Designing a small helical binder for the C-terminal domain of primosomal protein N

A phenylalanine that follows a pair of prolines in a loop is the landmark of this site. Nearby lie a patch of beta strands and loops bearing leucines and arginines. The target is the primosomal protein N C-terminal domain-containing protein of an unclassified Nitrosomonadales bacterium, possibly just one domain of it. All structures and binding effects here are inferred by computation, not observed.

Target sequence: MQAHDFEGWAASQLAERQMAGFPPFVYQAMLRAEGKQENEVYRFLNDARTAGIALQHQVEILGVVPAALPRRANHVRAQLLIQSEKRKDLQQFLRAWQPKLDALPAKKLRCSLDVDPLEF

Starting binder, 94 residues in three helices: SREHARQIRRAIIRFQTDVLIASQDVPEIEEFTEEELEELLRYIENTIRNIERFIRENPDLTPYERRFLNLLLRMLRRFRRITRRALEEVRRAQ

The two are predicted to dock like this:
């Protein structure tokens, strides 16, 4: 086996396996919130963000942004994104963050946390 | 350059985020109105166009970067098909 052909074959096999396992450029979690009152939606997401910053070591916590449909059925819809180059760091953060999220007032809000939601 | 490579990485991460945002609505698409479906379709189509343009404008993408962007496009094109079908059904029912 020529060295060049082997490297080409190995790179092709590695790329296929990476795509099948789908290692993203970053691992992501998305906290979504929706509700009738815009100020309550953004307050919840900003409070969640602040709680996450207090815990943060190895994750990036992005700003709160509107959803693809920012308003639907009289609800304001937005999300907060957490990401990391390392899945382990994201998972450790989420374990510490979840109790803080559970403690936040979310009356009249629909909230969900999606972890690694892109499955190809 | 290192700055160019970082700019490419940031753009790809942004596209990954855009696809993630779009994906949150697809499971509930049967509940959407015609106007909501049109708005979602515009978001999806804009994202597709942006990724296709990015690929054309950056011939120096690595093989991994190119394959990853093509995976994002495949996912968006699936979302587009689902959304278009739902829109056709809503319009036919009227």
């Amino acid at each position: 086996m020529q060295a060049h052909d082997f490297e080409g074959w190995a790179a092709s096999q590695l790329a296929e396996r990476q795509m099948a396992g789908f290692p993203p450029f970053v691992y992501q979690a998305m906290l979504r919130a929706e509700g009738k009152q815009e100020n309550e939606v953004y307050r919840f997401l900003n409070d969640a963000r602040t709680a996450g910053i207090a815990l943060q070591h190895q994750v990036e916590i992005l700003g709160v942004v509107p959803a693809a449909l920012p308003r639907r059925a009289n609800h304001v819809r937005a999300q907060l994104l957490i990401q990391s180059e390392k899945r382990k760091d994201l998972q450790q953060f989420l374990r510490a963050w979840q109790p803080k999220l559970d403690a936040l007032p979310a009356k009249k809000l629909r909230c969900s946390l999606d972890v690694d939601p892109l499955e190809f | 350059s290192r700055e160019h490579a970082r700019q490419i990485r940031r753009a790809i991460i942004r596209f990954q985020t855009d696809v993630l945002i779009a994906s949150q609505d697809v499971p509930e698409i049967e509940e959407f109105t015609e106007e909501e479906l049109e708005e979602l379709l515009r978001y999806i189509e804009n994202t597709i166009r942006n990724i296709e343009r990015f690929i054309r404008e950056n011939p120096d993408l690595t093989p991994y970067e190119r394959r990853f962007l093509n995976l994002l496009l495949r996912m968006l094109r699936r979302f587009r098909r689902i959304t278009r079908r739902a829109l056709e059904e809503v319009r036919r029912a009227q």

Each variant is built on the best design so far, the incumbent, and compared with it. Replacements always refer to the binder, and the residues they touch belong to the target.

We begin with D25W/F32V/Y64F. Binder D25 forms a salt bridge with target R77, F32 rests on L69 and R72, and Y64 lies against F25 while hydrogen bonding to the P23 backbone. Computed binding goes down. W25 covers A68 and L69 without the salt bridge, V32 only grazes L69, and F64 keeps its packing but has no hydroxyl to bond with. Trading polar links for nonpolar contact may be the cost.

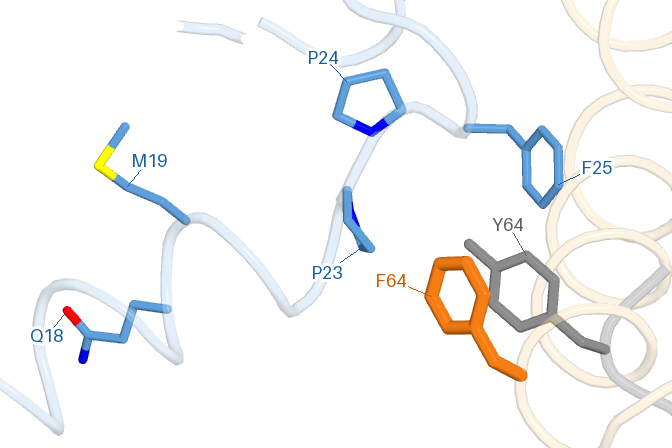
Y64F beside target P23 and F25, with the old side chain gray, the new one orange and target residues blue. Throughout, dashed lines are the polar contacts of just the one model drawn; the description keeps to bonds found in a majority of the models.

In E39V/R67E, the outgoing E39 leans on target L69, while R67 has no consistent partner. The pair is predicted to be harmless, and the incumbent stays. V39 still meets L69, and E67 touches F22. Position 39 apparently contributes through its carbon atoms, which valine also supplies.

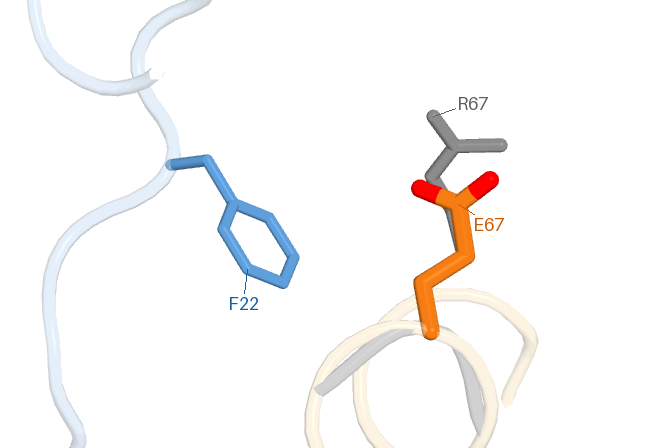
R67E near target F22, with the old binder laid onto the new pose.

I12L/Q16E alters the first helix, where I12 sits against target F25 and Q16 hydrogen bonds to Q28 and the backbone of F25 and V26. The calculation disfavors it. L12 loses steady contact, E16 merely brushes V26 and Q28, and binder T17 loses its bond to Q28. Glutamate lacks glutamine's side-chain hydrogen bond donor, which could unravel this network.

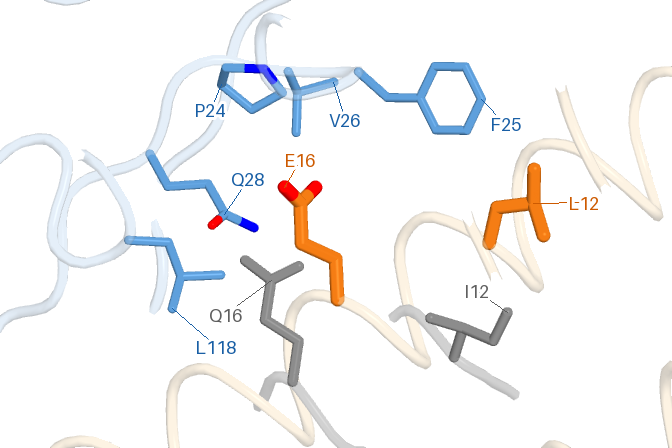
Q16E and I12L beside target F25, V26 and Q28.

R9F/Y64W replaces Y64, the partner of target P23 and F25, along with R9, which lies on F25, bonds to its backbone and pairs with E85. This is a far poorer predicted binder. No reliable pose emerges, so contacts cannot explain the result, although losing polar anchors on the same loop is a plausible cause.

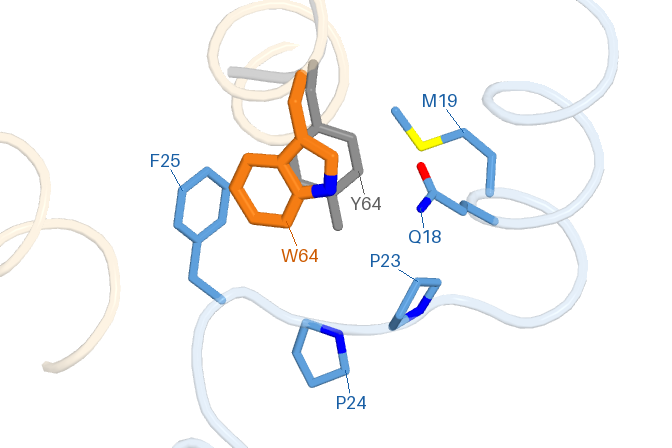
Y64W near target P23 and F25, with the variant laid onto the earlier design's pose.

Next comes A11R/L20F/F32L. Binder A11 has no steady contact, L20 touches target Q28, M30 and P117, and F32 touches L69 and R72. Computed binding goes up, and this variant becomes the incumbent, carrying all three replacements forward. F20 spreads across Q28, A29, M30, D114, V115 and D116, and binder I21 now reaches M30. L32 keeps the old contacts, and R11 makes no steady ones. A flat ring covering the strands is the likeliest explanation, though it is not tested alone.

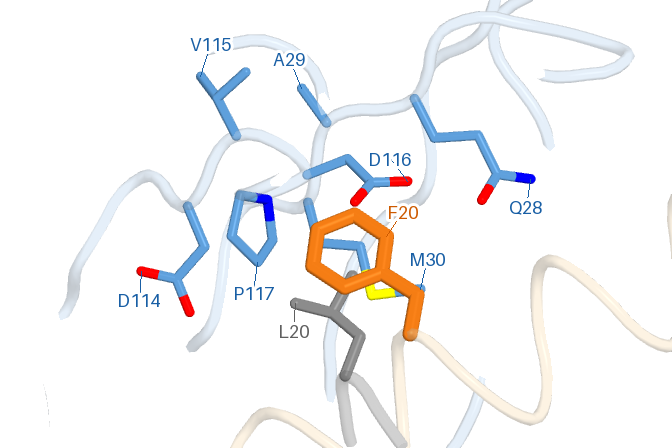
L20F against target Q28, A29, M30 and D114 through P117.

R9Q/E31D/Y64W changes R9 and Y64, which hold the target's F25 loop, and E31, now in a salt bridge with R72. The combination is predicted to be harmful. The pose shifts: Q9 only skims P23 and P24, D31 bonds to R72 through the backbone, and W64 moves onto target E16, A20 and F22. The hold on F25 seems to slip without its original partners.

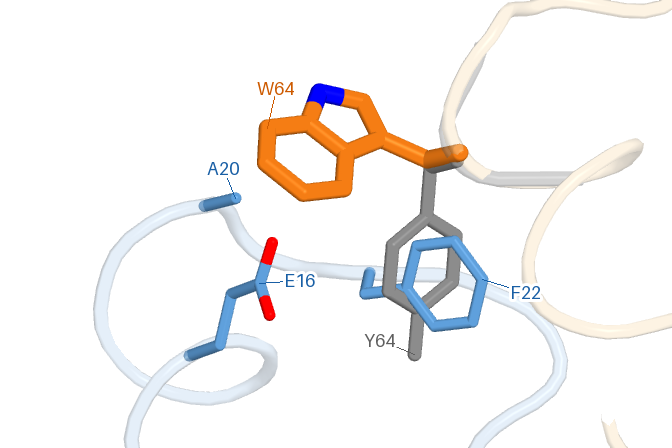
Y64W near target E16, A20 and F22, with the old binder laid onto the new pose.

In Q24G/D25E/M75R, Q24 starts out against target R32, D25 against L69 and R77, and M75 against L118. Computed binding falls sharply. The complex has no dependable pose, leaving the cause open. Glycine may destabilize the first helix, or arginine may fit poorly at 75.

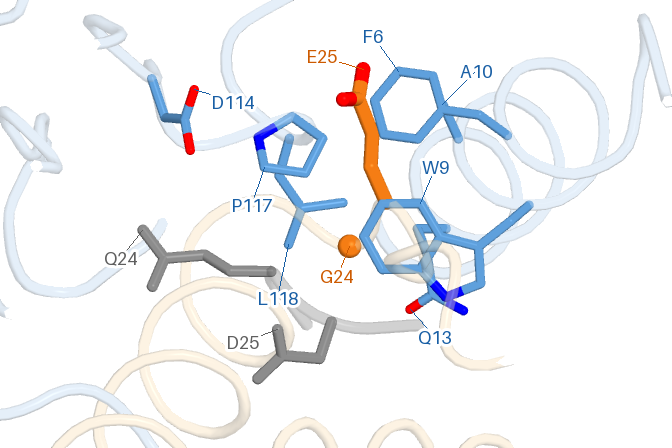
D25E and Q24G, with the variant laid onto the earlier design's pose, near target residues including F6, W9, D114 and L118.

Of the residues replaced in P27Y/E39S/R78A, only E39 has a steady target contact, with L69. The result is a poorer predicted binder. S39 hardly reaches L69, and Y27 and A78 find no partner, although binder E28 gains salt bridges to R32 and R110. Serine may be too small where valine sufficed, or losing proline may alter the binder's loop.

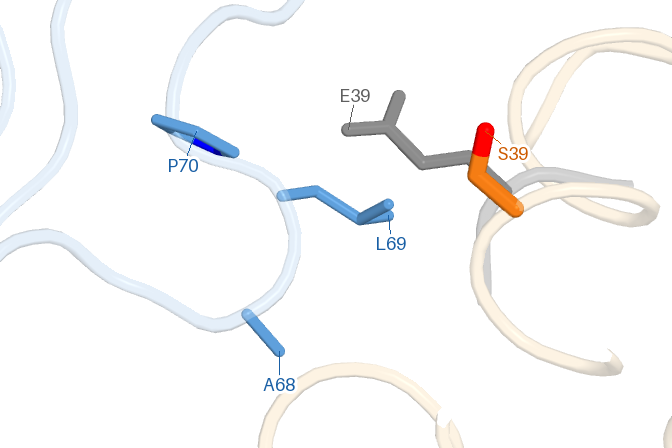
E39S beside target A68, L69 and P70.

L32Y/M75L exchanges L32, which lies on target L69 and R72, and M75, which touches L118. Computed binding is about level, so the incumbent remains. Y32 keeps the same partners, while L75 has no steady one. Position 32 seems to accept various large side chains, and methionine's contact at 75 looks dispensable.

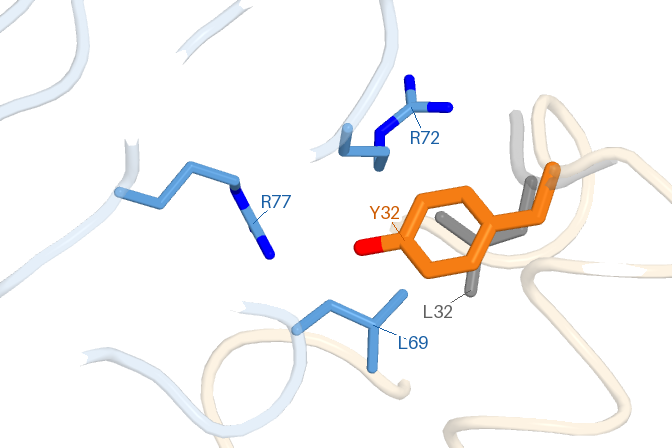
L32Y beside target L69, R72 and R77.

I12T/F20M/P27A involves I12 on target F25, F20 on the strand patch around M30, and P27, which has no steady contact. It is strongly disfavored by the calculation. T12 still touches F25, and A27 remains unengaged. M20 keeps Q28 and M30 but trades A29 and D114 through D116 for P117 and F120. A flexible chain probably covers this surface less well than a ring, though the other replacements may contribute.

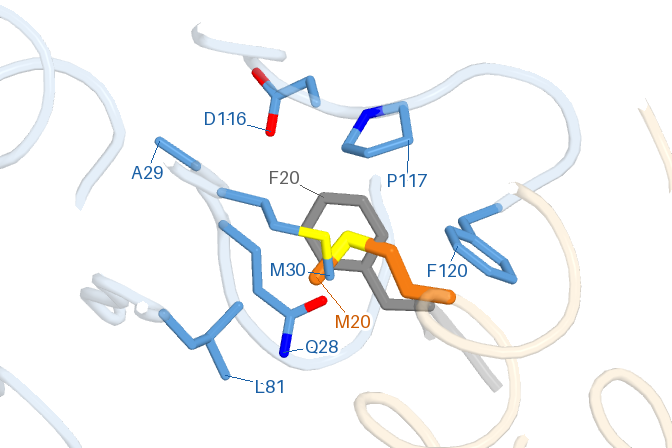
F20M among target Q28, M30, D116, P117 and F120.

With T17L/S23M/R67H, the departing T17 hydrogen bonds to target Q28, S23 has no regular partner, and R67 touches F22. The set is predicted to be very harmful. L17 meets L81 and M23 meets L118, while H67 loses steady contact. The added nonpolar packing apparently fails to repay the lost bond to Q28, but the size of the drop is hard to explain from contacts.

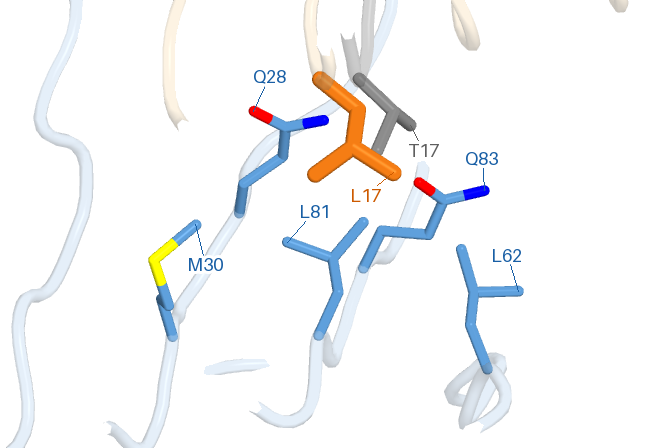
T17L near target Q28, M30 and L81.

E31F/F68Y acts on E31, paired with target R72, and F68, nestled against F22, P24 and F25. The calculation disfavors this variant. F31 scarcely touches R72, and Y68 keeps P24 and F25 but loses F22. Either the missing salt bridge or a hydroxyl in nonpolar surroundings could be responsible.

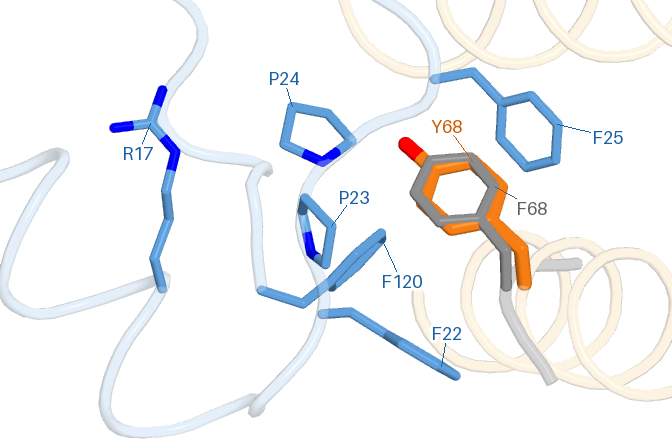
F68Y beside target F22, P24 and F25.

For T17G/I21Y, the starting contacts are the bond from T17 to target Q28 and the packing of I21 on M30, A67 and A68. Computed binding declines. G17 barely reaches Q28 and L81, while Y21 leaves the alanines and lies on M30, Q79 and L81. The bond at 17 is again missing, and glycine may also loosen the helix.

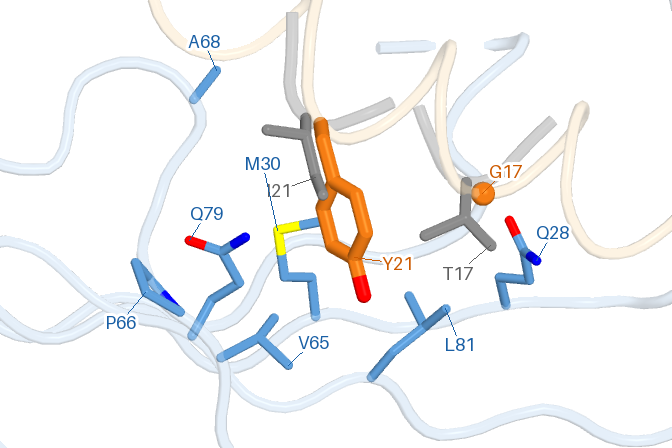
I21Y and T17G near target Q28, M30, A68, Q79 and L81.

I12V/F68W changes two residues that touch target F25, with F68 also contacting F22 and P24. It yields a poorer predicted binder. V12 stays on F25, and W68 extends to M19 and L118, but binder Q16 loses its bond to the F25 backbone. The contacts offer no clear explanation, and they show that touching more of the target need not help.

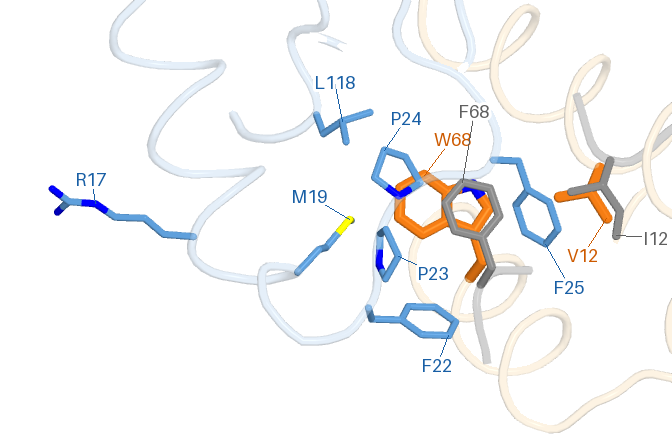
F68W and I12V near target M19, F22, P24, F25 and L118.

R9H/E36Q replaces R9, which links target F25 and E85, and E36, which rests on R72. These replacements are predicted to be harmful. H9 keeps the packing on F25 but neither the backbone bond nor the salt bridge, and Q36 only brushes the loop around R72. Both positions give up a charge that complements the target, a likely reason for the loss.

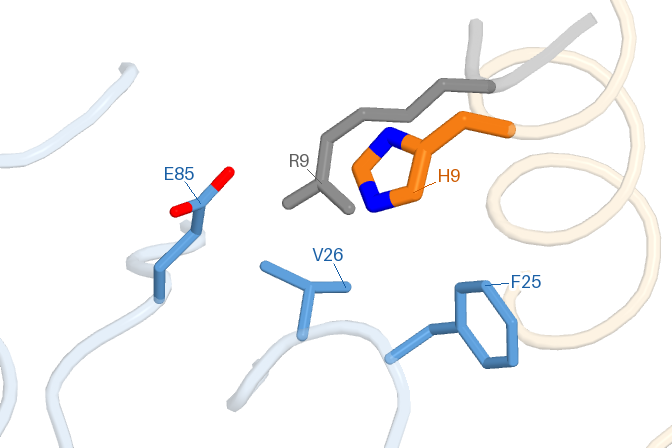
R9H beside target F25, V26 and E85.

In L71Q/M75Q/E89R, L71 grazes target F22, M75 touches L118, and E89 has no steady contact. The calculation shows no clear preference, and the incumbent is retained. Q71 finds F120, Q75 lightly touches L118, and R89 stays unengaged. This edge of the interface appears to tolerate polar side chains.

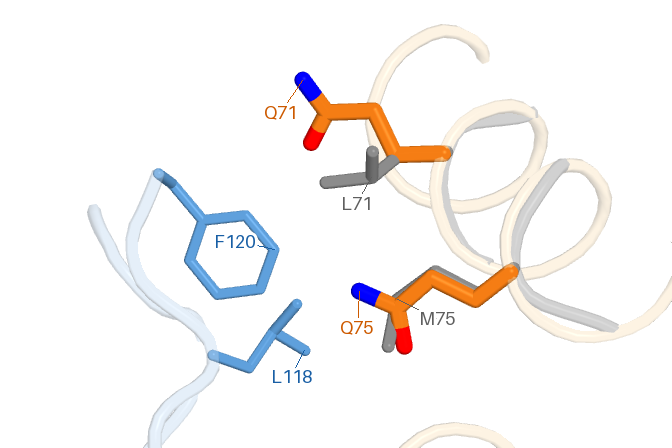
L71Q and M75Q near target L118 and F120, with the old binder laid onto the new pose.

I13S/T17L alters I13, which lies on target V26, and T17, the hydrogen bonding partner of Q28. Computed binding goes down. S13 still touches V26, and L17 lies against Q28 and L81 without bonding, while binder R9 loses its salt bridge to E85. Every variant that removes T17 is disfavored, suggesting that its hydroxyl matters, although each also carries another change.

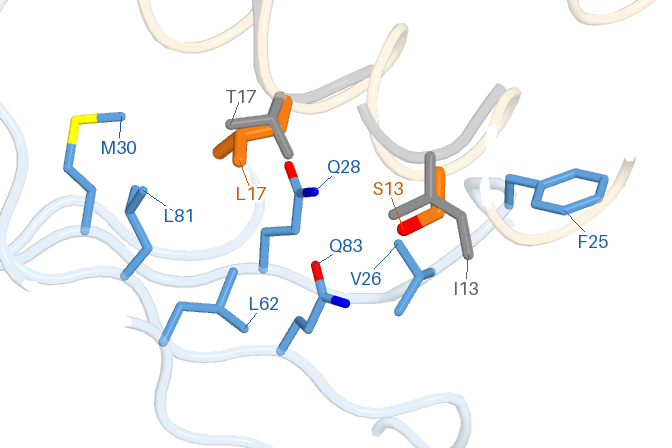
T17L and I13S near target V26, Q28 and L81.

D25E/M75K revisits D25, which touches target L69 and pairs with R77, and M75, which touches L118. The pair is predicted to be helpful, and both replacements pass into a new incumbent. E25 keeps the salt bridge and L69 contact, adding packing on A68 and a bond to the L69 backbone. K75 bonds to the E119 backbone and lies along F120. Both side chains seem to combine a carbon stretch for packing with a charged tip that reaches a partner, and their shares cannot be separated. The earlier collapse of Q24G/D25E/M75R is therefore unlikely to stem from D25E alone.

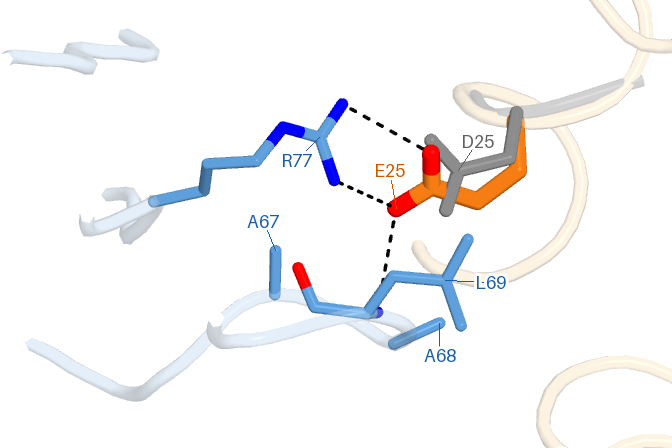
D25E beside target A68, L69 and R77, with the old binder laid onto the new pose.

F20A/L40I/Y43G changes F20, which spans target Q28 through M30, L81, V115 and D116, along with L40, lightly touching A68 and L69, and Y43, resting on A68. The variant is a poorer predicted binder. A20 touches only P117 and L118, I40 meets L69, and G43 loses steady contact. Removing the aromatic rings probably leaves the strands and A68 poorly covered.

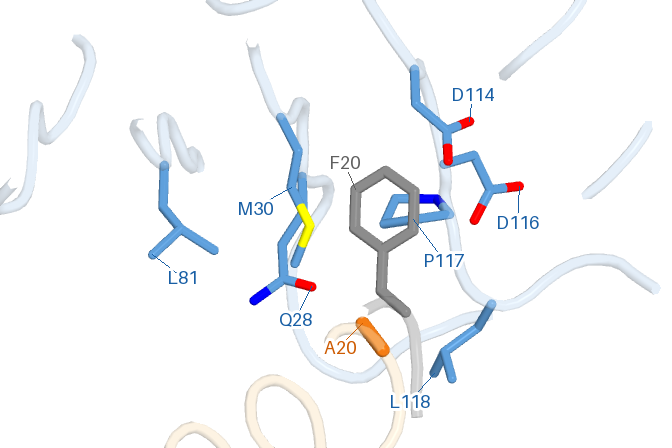
F20A near target Q28, M30, L81, P117 and L118.

The best design overall is thus the incumbent carrying A11R/L20F/D25E/F32L/M75K. It is a far better predicted binder than the start, with a confidently modelled interface.

Final binder sequence: SREHARQIRRRIIRFQTDVFIASQEVPEIEELTEEELEELLRYIENTIRNIERFIRENPDLTPYERRFLNLLLRKLRRFRRITRRALEEVRRAQ

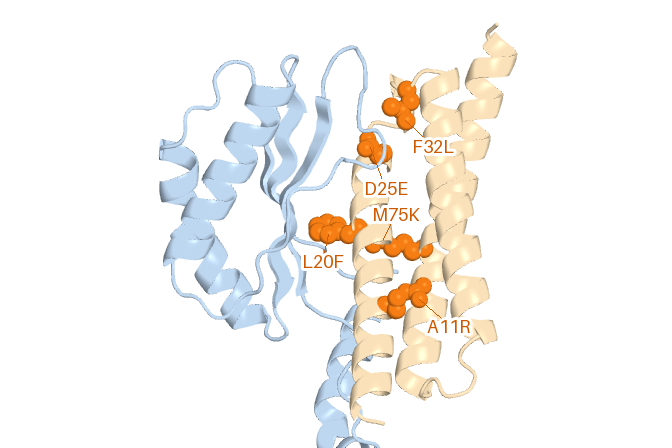
The whole final complex, with the target pale blue, the binder pale orange and side chains that differ from the start as orange spheres.

The predictions favor a first helix that combines packing with well-placed polar groups, though no replacement is tested alone. At the target's F25 loop, they favor arginine at binder position 9 to reach the backbone and E85, isoleucines at 12 and 13, glutamine at 16 and phenylalanine at 68. Over the strands, they favor threonine at 17 to bond with target Q28, phenylalanine at 20 to cover the surface around M30, and isoleucine at 21 beside A68.

Around target L69, R72 and R77, the preference is for acids at binder positions 25, 31 and 36, supported by a large side chain at 32 and some carbon bulk at 39 and 43. Position 75 is more permissive, with lysine reaching target E119 and F120 in the best design. The calculations argue against glycine in the contacting helices, tryptophan at 64 or 68, smaller side chains at 20, and exchanging a salt bridge or hydrogen bond merely for more nonpolar contact.